# Side-chain swaps in a nanobody against IscX

The site on IscX, an Fe-S cluster assembly protein from Thiofilum, is crowded with aspartate and glutamate. These carboxylates are well solvated, so a binder that covers them must make up for the water it displaces. Here a 121-residue nanobody is varied against that surface. All structures and binding effects are computed from modelled complexes, not measured.

Target sequence: MGLKCRDKQDIAIELDEAHPELNPASIKNAQLRSLVLELDDFEDEPEKLTDKALEAIRKVWLDERGML

Starting nanobody: QVQLQESGGGLVQAGGSLRLSCAASGRSTGNYTMGWYRQAPGKERELVATINGGGSTNYADSVRGRFTIARDNAKNTVYLQMNSLNPEDTAVYYCNAGRQASKTLKVYDYWGQGTQVTVSS

The predicted pose of the binder on its target:
């Protein structure tokens, strides 16, 4: 069962576990997009990772990191 | 990488109290469910207490009313206050930090090395 762009909390958990050293607030959207596409579980169309979707993912990732 | 280090264990007489601490490092654990588990000689490891990211707690029936779990996210530390100890509380106490992805059901667990609590009669 693959992750879709709408699965923002699971994406954020996997980003947070894979990249404990990265600060979600300082990562540019281009890098964030690449990180999401590199998740083994991510199985959605890359074009759905719009700037709006990426900002939503960043916000949830900040929350998962305890930074909100 | 979450690293957990327990402290505060030791020898105490029945009826006494101890406070265990679990310091987390490597990253913030505020959104993890933190927990204390214990394992007595010859027994299975058992849940003692948990506290989730929102502050909700859960306790094993055997410790309810005697033990209190609390977390201090600013110090990235979780505590177990153990009161009215009896010899059956003797065990190695382990700290755990866990989270589970809701769709993939992946579980991420981190464990400390444990701290010995010995309650003499």
């Amino acid at each position: 069962m693959g992750l879709k762009c709408r699965d923002k909390q699971d994406i954020a958990i996997e980003l947070d576990e894979a990249h404990p050293e990265l600060n979600p607030a300082s990562i540019k959207n281009a890098q964030l997009r690449s990180l999401v596409l590199e998740l083994d579980d991510f199985e959605d169309e890359p074009e759905k990772l719009t700037d709006k979707a990426l900002e939503a993912i960043r916000k949830v990732w900040l929350d998962e990191r305890g930074m909100l | 990488q979450v690293q957990l280090q327990e402290s505060g264990g030791g020898l105490v007489q029945a009826g006494g109290s101890l406070r265990l601490s679990c310091a987390a490092s490597g990253r913030s654990t505020g959104n993890y469910t933190m927990g204390w588990y214990r394992q007595a000689p010859g027994k299975e490891r058992e849940l003692v207490a948990t506290i989730n990211g929102g502050g909700s707690t859960n306790y094993a029936d055997s410790v309810r009313g005697r033990f209190t779990i609390a977390r201090d996210n600013a110090k990235n530390t979780v505590y177990l206050q153990m009161n009215s100890l009896n010899p059956e509380d003797t065990a190695v106490y382990y700290c755990n930090a866990g989270r589970q992805a809701s769709k993939t059901l992946k579980v991420y667990d981190y464990w400390g090395q444990g701290t010995q609590v010995t309650v003499s009669s």

Numbering is sequential along each chain and follows no antibody scheme. Residues belong to the binder unless marked as the target's. Each trial applies one or two swaps to the reference, meaning the best design so far, and is compared with it.

## Trial 1: Y to K at position 32

Y32, in CDR1, has no stable contact with the target. The predicted effect of lysine here is a looser hold. The variant cannot be placed reliably on the target, so contacts do not explain why the added positive charge fails to help.

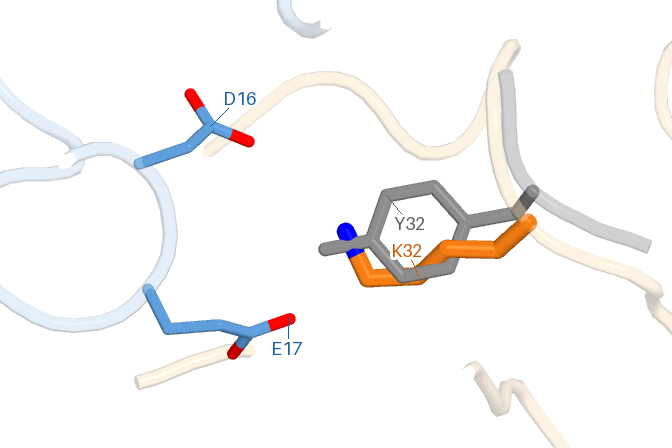
Y to K at position 32 near target D16 and E17, with the old side chain gray, the new one orange and target residues blue. In every panel, a dashed line is a polar contact in that particular model; the discussion ignores those that don't recur across predictions.

## Trial 2: S to D at position 28, R to T at position 99

S28 in CDR1 grazes target R65 and G66, while R99 in CDR3 rests against target I13 and forms a salt bridge with target E64. Per the model, the pair probably lowers affinity. No dependable binding mode emerges. Removing a cation while adding an anion plausibly suits this acidic site poorly.

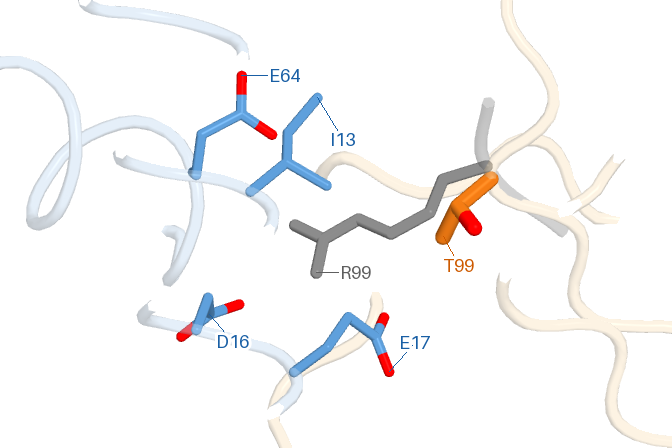
R to T at position 99, overlaid on the reference pose, with target I13, D16, E17 and E64.

## Trial 3: R to W at position 99, S to R at position 102

These swaps replace R99, the partner of target E64, and S102 in CDR3, which hydrogen-bonds to target D10. Predicted affinity worsens, and the new contacts are uncertain. Net charge is unchanged, which suggests that the placement of charge, or the added bulk, matters.

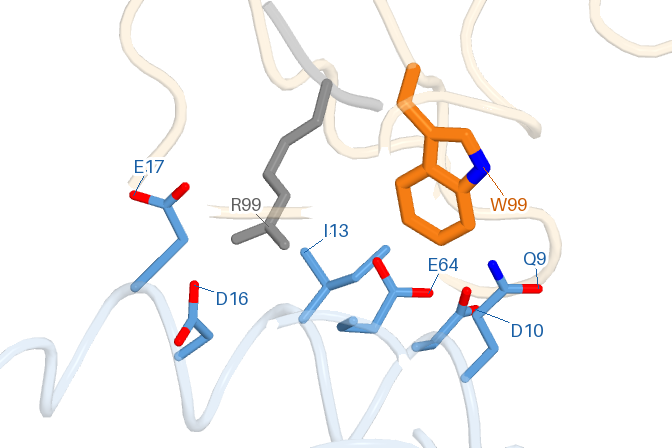
R to W at position 99, with target Q9, D10, I13, D16, E17 and E64.

## Trial 4: R to K at position 99, T to A at position 104

R99 contacts target I13 and E64, and T104 in CDR3 lies against target L3 and D41. The variant is predicted to bind less strongly than the reference, and its geometry is unresolved. Lysine keeps the charge but lacks arginine's broad hydrogen-bonding group, and alanine offers less packing surface. Either could be responsible.

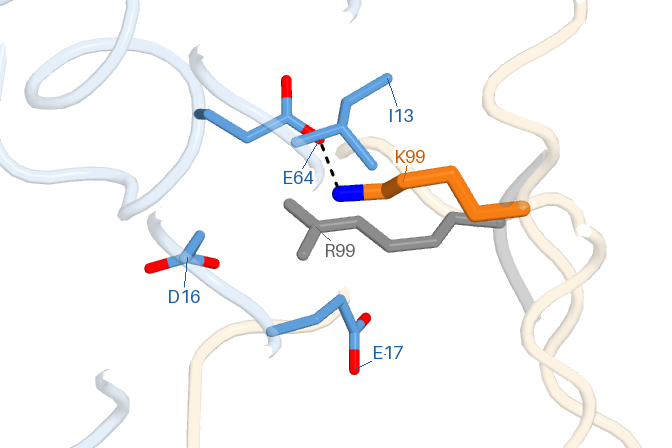
R to K at position 99, with target I13, D16, E17 and E64.

## Trial 5: K to H at position 106, Y to N at position 108

In CDR3, K106 forms salt bridges with target E14 and D41, and Y108 covers target I13 and E17. For this pair, the model expects binding to fall. It offers no trustworthy complex, but a mostly neutral histidine and a small asparagine would likely give up both ion pairing and packing.

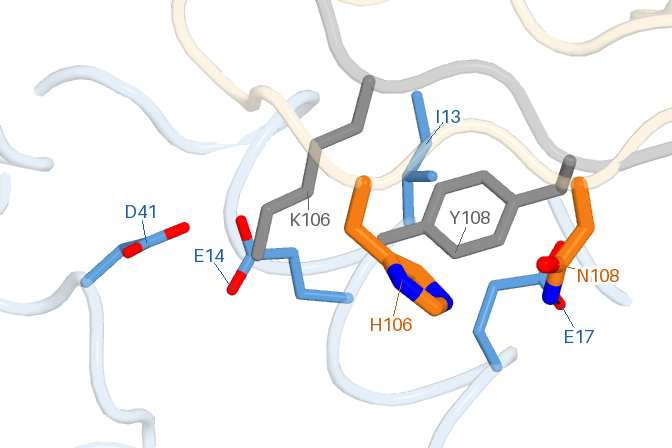
K to H at position 106 and Y to N at position 108, with target I13, E14, E17 and D41.

## Trial 6: R to L at position 27, K to R at position 106

R27 in CDR1 pairs with target D16, and K106 with target E14 and D41. With both swaps applied, modelled binding is reduced, and the binder's placement is unclear. Leucine cannot keep a salt bridge, although the larger cation at 106 may also contribute.

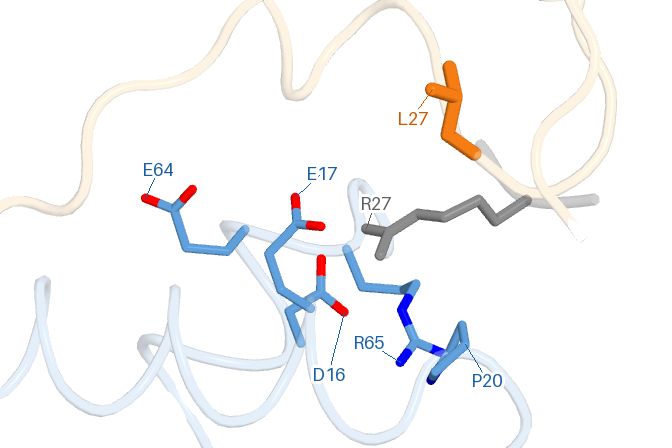
R to L at position 27, overlaid on the reference pose, with target D16, E17, P20, E64 and R65.

## Trial 7: Y to G at position 108

This swap deletes the side chain lying across target I13 and E17. The predicted hold on the target is looser. No reliable structure results, but the lone swap suggests that the ring supplies useful packing, or that glycine leaves the loop too flexible.

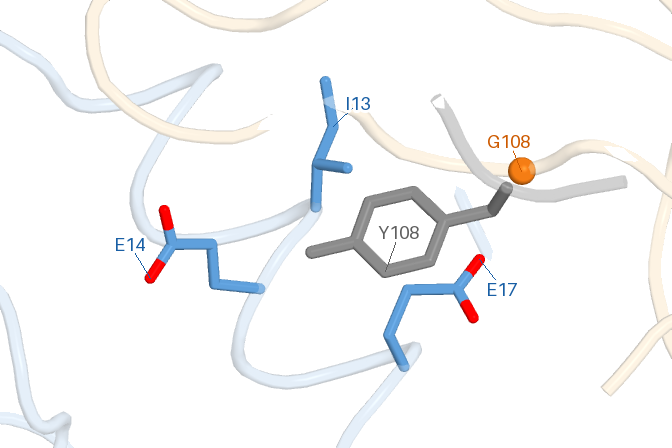
Y to G at position 108, with target I13, E14 and E17.

## Trial 8: Y to D at position 32, R to N at position 99

Y32 has no lasting partner, whereas R99 meets target I13 and E64. According to the model, these swaps probably lower affinity. The contacts cannot be assigned, though losing the arginine's salt bridge is a reasonable explanation.

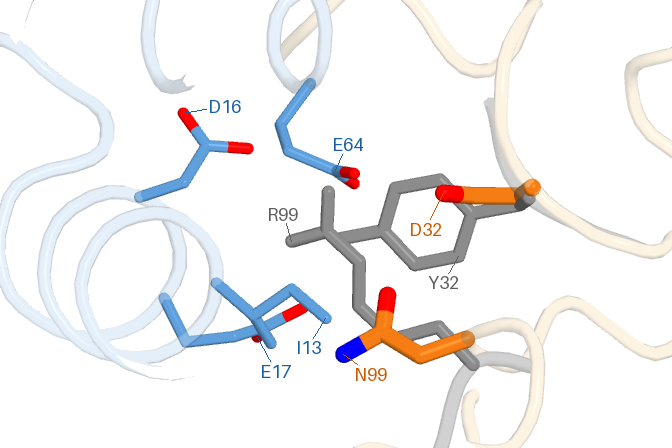
R to N at position 99 and Y to D at position 32, overlaid on the reference pose, with target I13, D16, E17 and E64.

## Trial 9: Y to V at position 108, Y to R at position 110

Both CDR3 tyrosines lean on target E17. Y110 also hydrogen-bonds to it, and Y108 reaches target I13. Computed affinity worsens, with no settled orientation. An extra cation apparently does not compensate for the missing rings.

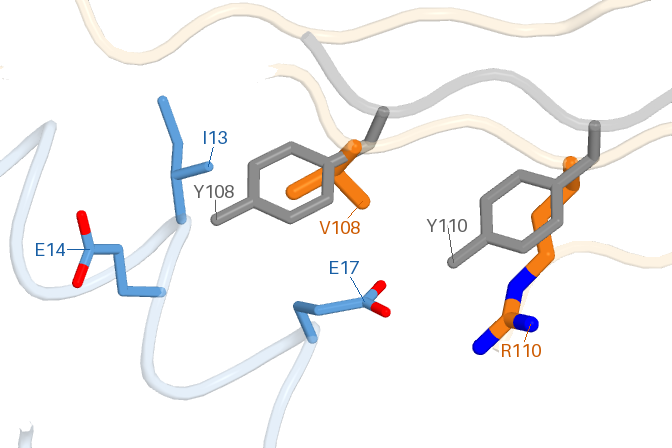
Y to V at position 108 and Y to R at position 110, with target I13, E14 and E17.

## Trial 10: Y to L at position 32, Y to R at position 110

Of these tyrosines, only Y110 has a steady partner, target E17. The variant is expected to bind less strongly than the reference, and its interface is undetermined. Arginine could in principle pair with glutamate, yet may fit less well than tyrosine. A cost from L32 is also possible.

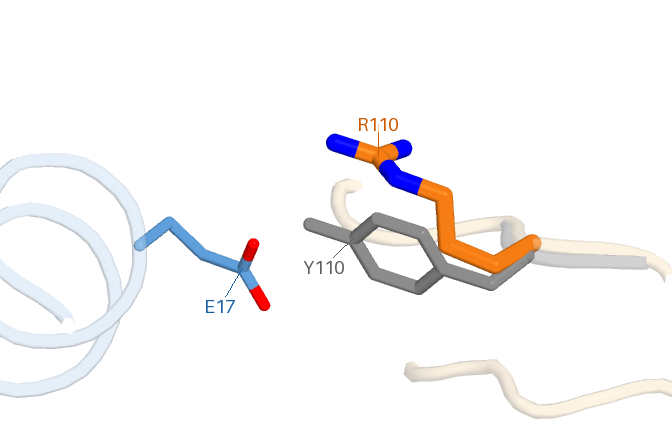
Y to R at position 110, overlaid on the reference pose, with target E17.

## Trial 11: Y to K at position 32, R to A at position 99

Lysine replaces the unengaged Y32, and alanine removes the arginine that reaches target I13 and E64. The model expects binding to fall and finds no convincing arrangement. A charge at 32 seems no substitute for one at 99, and K32 is already unfavorable alone.

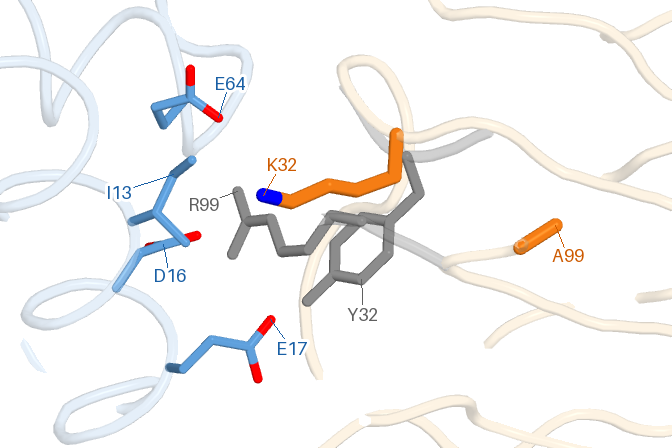
R to A at position 99 and Y to K at position 32, overlaid on the reference pose, with target I13, D16, E17 and E64.

## Trial 12: A to V at position 101

A101, in CDR3, only brushes target D10. With valine in place, predicted binding is greatly enhanced, and this variant becomes the reference.

V101 nestles against target D10, I13 and E14. Its branched side chain probably fills space along the helix, meeting the isoleucine and the nonpolar stems of the acids. Elsewhere, K103 gains contact with target G2, while K106 loses its salt bridge to target E14.

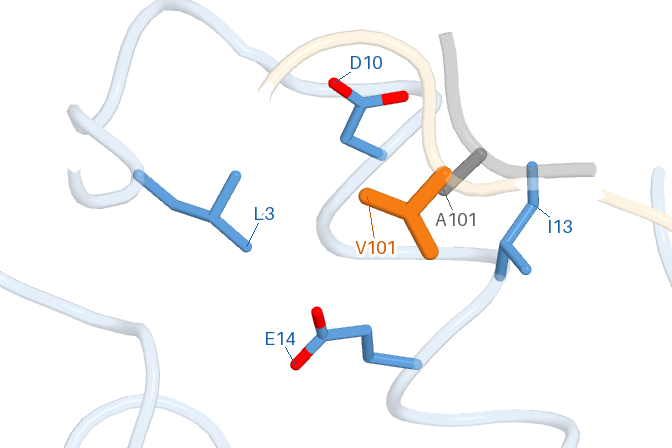
A to V at position 101, with target L3, D10, I13 and E14.

## Trial 13: S to R at position 28, K to N at position 103

S28 skims target R65. K103 in CDR3 lies along target G2, L3 and D7, forming a salt bridge with the aspartate and hydrogen bonds to target G2 and D10. The predicted hold after these swaps is far looser.

R28 gains a salt bridge to target D63, a backbone hydrogen bond to target E64 and contact with target G66. N103 touches target G2 and hydrogen-bonds to target D7. Losing lysine's charge and reach may outweigh the gains, although CDR1 contacts also shift.

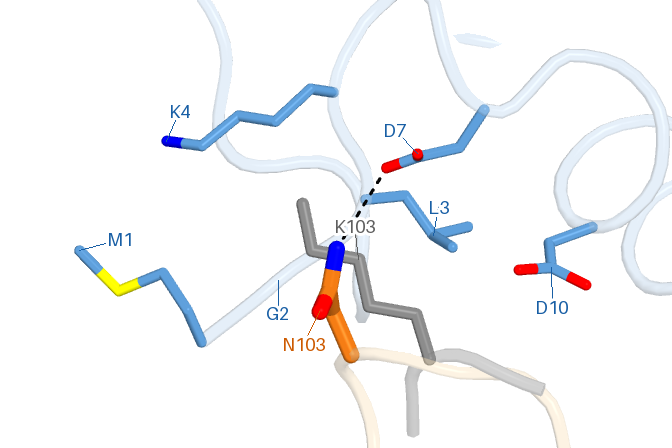
K to N at position 103, with target M1, G2, L3, K4, D7 and D10.

## Trial 14: V to N at position 101, K to R at position 106

V101 sits against target D10, I13 and E14, and K106 pairs with target D41. The variant is modelled as binding less strongly than the reference.

N101 hydrogen-bonds to target E14 and the backbone of target D10 but leaves target I13, while R106 bridges target E14 and D41. The new polar bonds may not repay their desolvation cost and the lost nonpolar contact, though neither swap is tested alone.

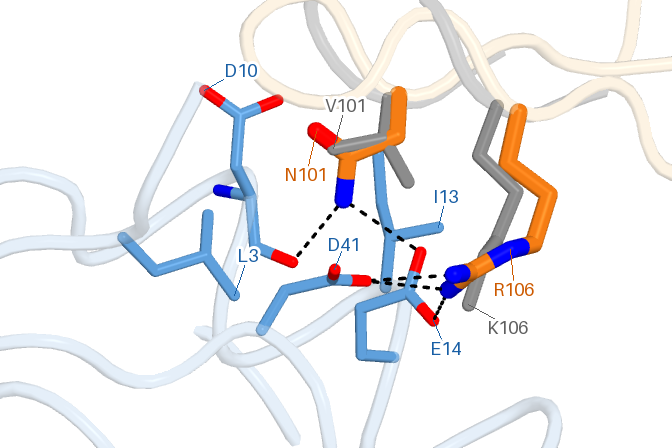
V to N at position 101 and K to R at position 106, with target L3, D10, I13, E14 and D41.

## Trial 15: G to K at position 30, G to A at position 98

Neither G30 in CDR1 nor G98 in CDR3 touches the target consistently. For this pair, the model expects binding to rise, and both swaps join V101 in the reference.

K30 reaches target G66 and hydrogen-bonds to the backbone of target L68, while A98 remains without a steady partner. The gain could reflect the new contacts, the added positive charge or stiffer loops.

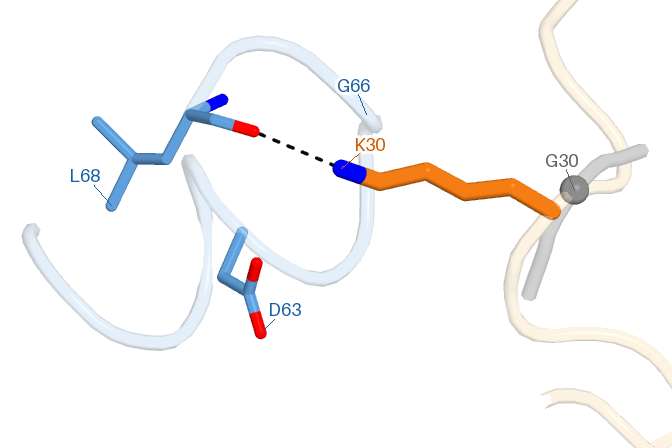
G to K at position 30, with target D63, G66 and L68.

## Trial 16: Y to D at position 32, L to G at position 105

In this reference, Y32 hydrogen-bonds to target E17, and L105 in CDR3 has no regular contact. With both swaps applied, computed binding is greatly enhanced, and both are carried forward.

Neither new residue engages the target steadily, so direct contacts do not explain the gain. CDR1 may settle into a better position: R27 gives up its bonds to target D16 and lies against target R65, while S28 and N31 gain hydrogen bonds to target E64. Glycine might also ease a turn in CDR3.

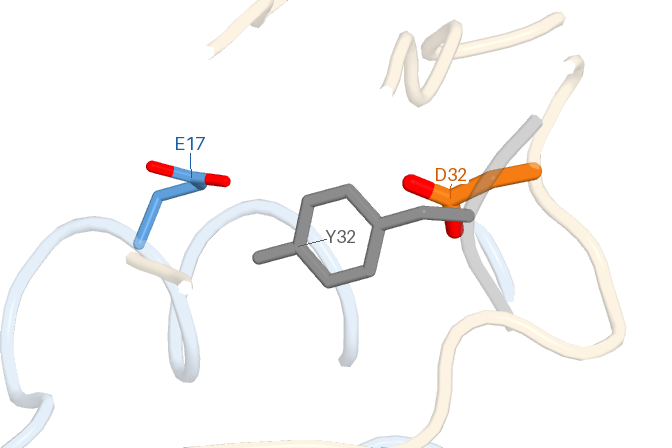
Y to D at position 32, with target E17.

## Trial 17: S to N at position 102, Y to V at position 108

The S102 backbone hydrogen-bonds to target D10. Y108 spans target I13, E14 and E17, with a hydrogen bond to target E14. The predicted effect is a much looser hold, with no well-defined complex. Valine lacks tyrosine's reach and hydroxyl, which fits the earlier losses at 108, but N102 may share the blame.

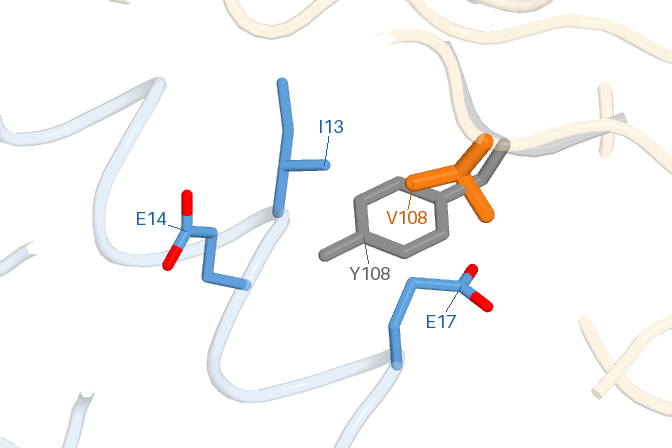
Y to V at position 108, with target I13, E14 and E17.

## Trial 18: R to E at position 27

R27 now rests against target R65. Per the model, reversing its charge probably lowers affinity sharply.

E27 forms a salt bridge with target R65 but sits close to the like charge of target D16. N31 loses its bond to target E64, and R99 loses packing with target D16 and a salt bridge to target E17. A local ion pair seems insufficient to offset repulsion in these acidic surroundings.

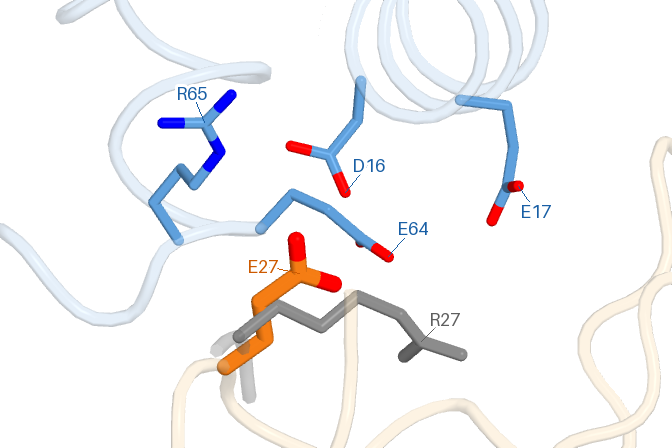
R to E at position 27, with target D16, E17, E64 and R65.

## Trial 19: R to K at position 27, R to N at position 99

R27 contacts target R65, while R99 lies on target I13 and pairs with target D16, E17 and E64. Predicted affinity worsens greatly.

K27 picks up a salt bridge to target E64. N99 still touches target I13 and hydrogen-bonds to target E64, which now lies close to the binder's D32. The likeliest cost is the loss of the cation amid the acidic cluster, though the swaps are not separated.

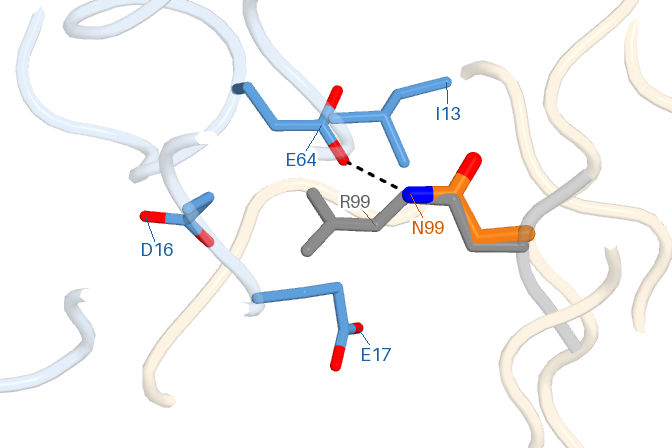
R to N at position 99, with target I13, D16, E17 and E64.

## The resulting design

The best design is that of trial 16, predicted to bind far more strongly than the start, with a confidently modelled interface. It carries G to K at position 30, Y to D at 32, G to A at 98, A to V at 101 and L to G at 105.

Final nanobody: QVQLQESGGGLVQAGGSLRLSCAASGRSTKNDTMGWYRQAPGKERELVATINGGGSTNYADSVRGRFTIARDNAKNTVYLQMNSLNPEDTAVYYCNAARQVSKTGKVYDYWGQGTQVTVSS

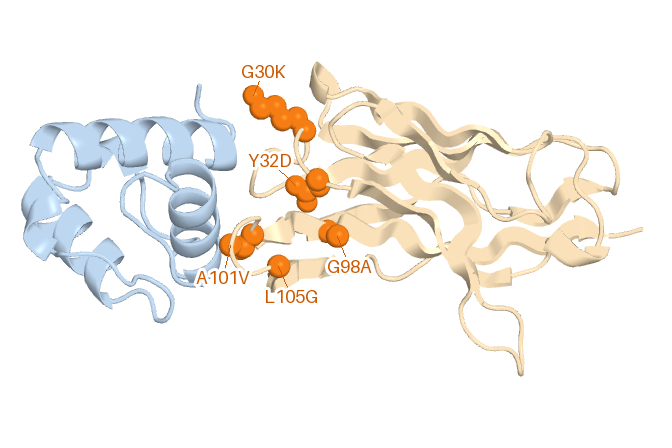
The whole final complex, with the target pale blue, the binder pale orange and side chains that differ from the start as orange spheres.

The predictions favor nonpolar packing around target I13, surrounded by well-placed cations. Valine at 101 is the only gain traced to a single swap, and tyrosine at 108 covers the same helix, with Y110 alongside on target E17. In the final model, R99 pairs with target D16, E17 and E64, K103 with target D7, K106 with target E14 and D41, and K30 with target D63. Support for Y110 and these cations comes from contacts and paired swaps, and D32, A98 and G105 are favored only in the combinations tried.

The predictions disfavor shrinking Y108, placing an acid at 27 and putting lysine at 32. Every variant lacking R99 also fares worse, even with lysine in its place. Extra charges or hydrogen bonds appear to be a poor trade when they cost existing packing or salt bridges.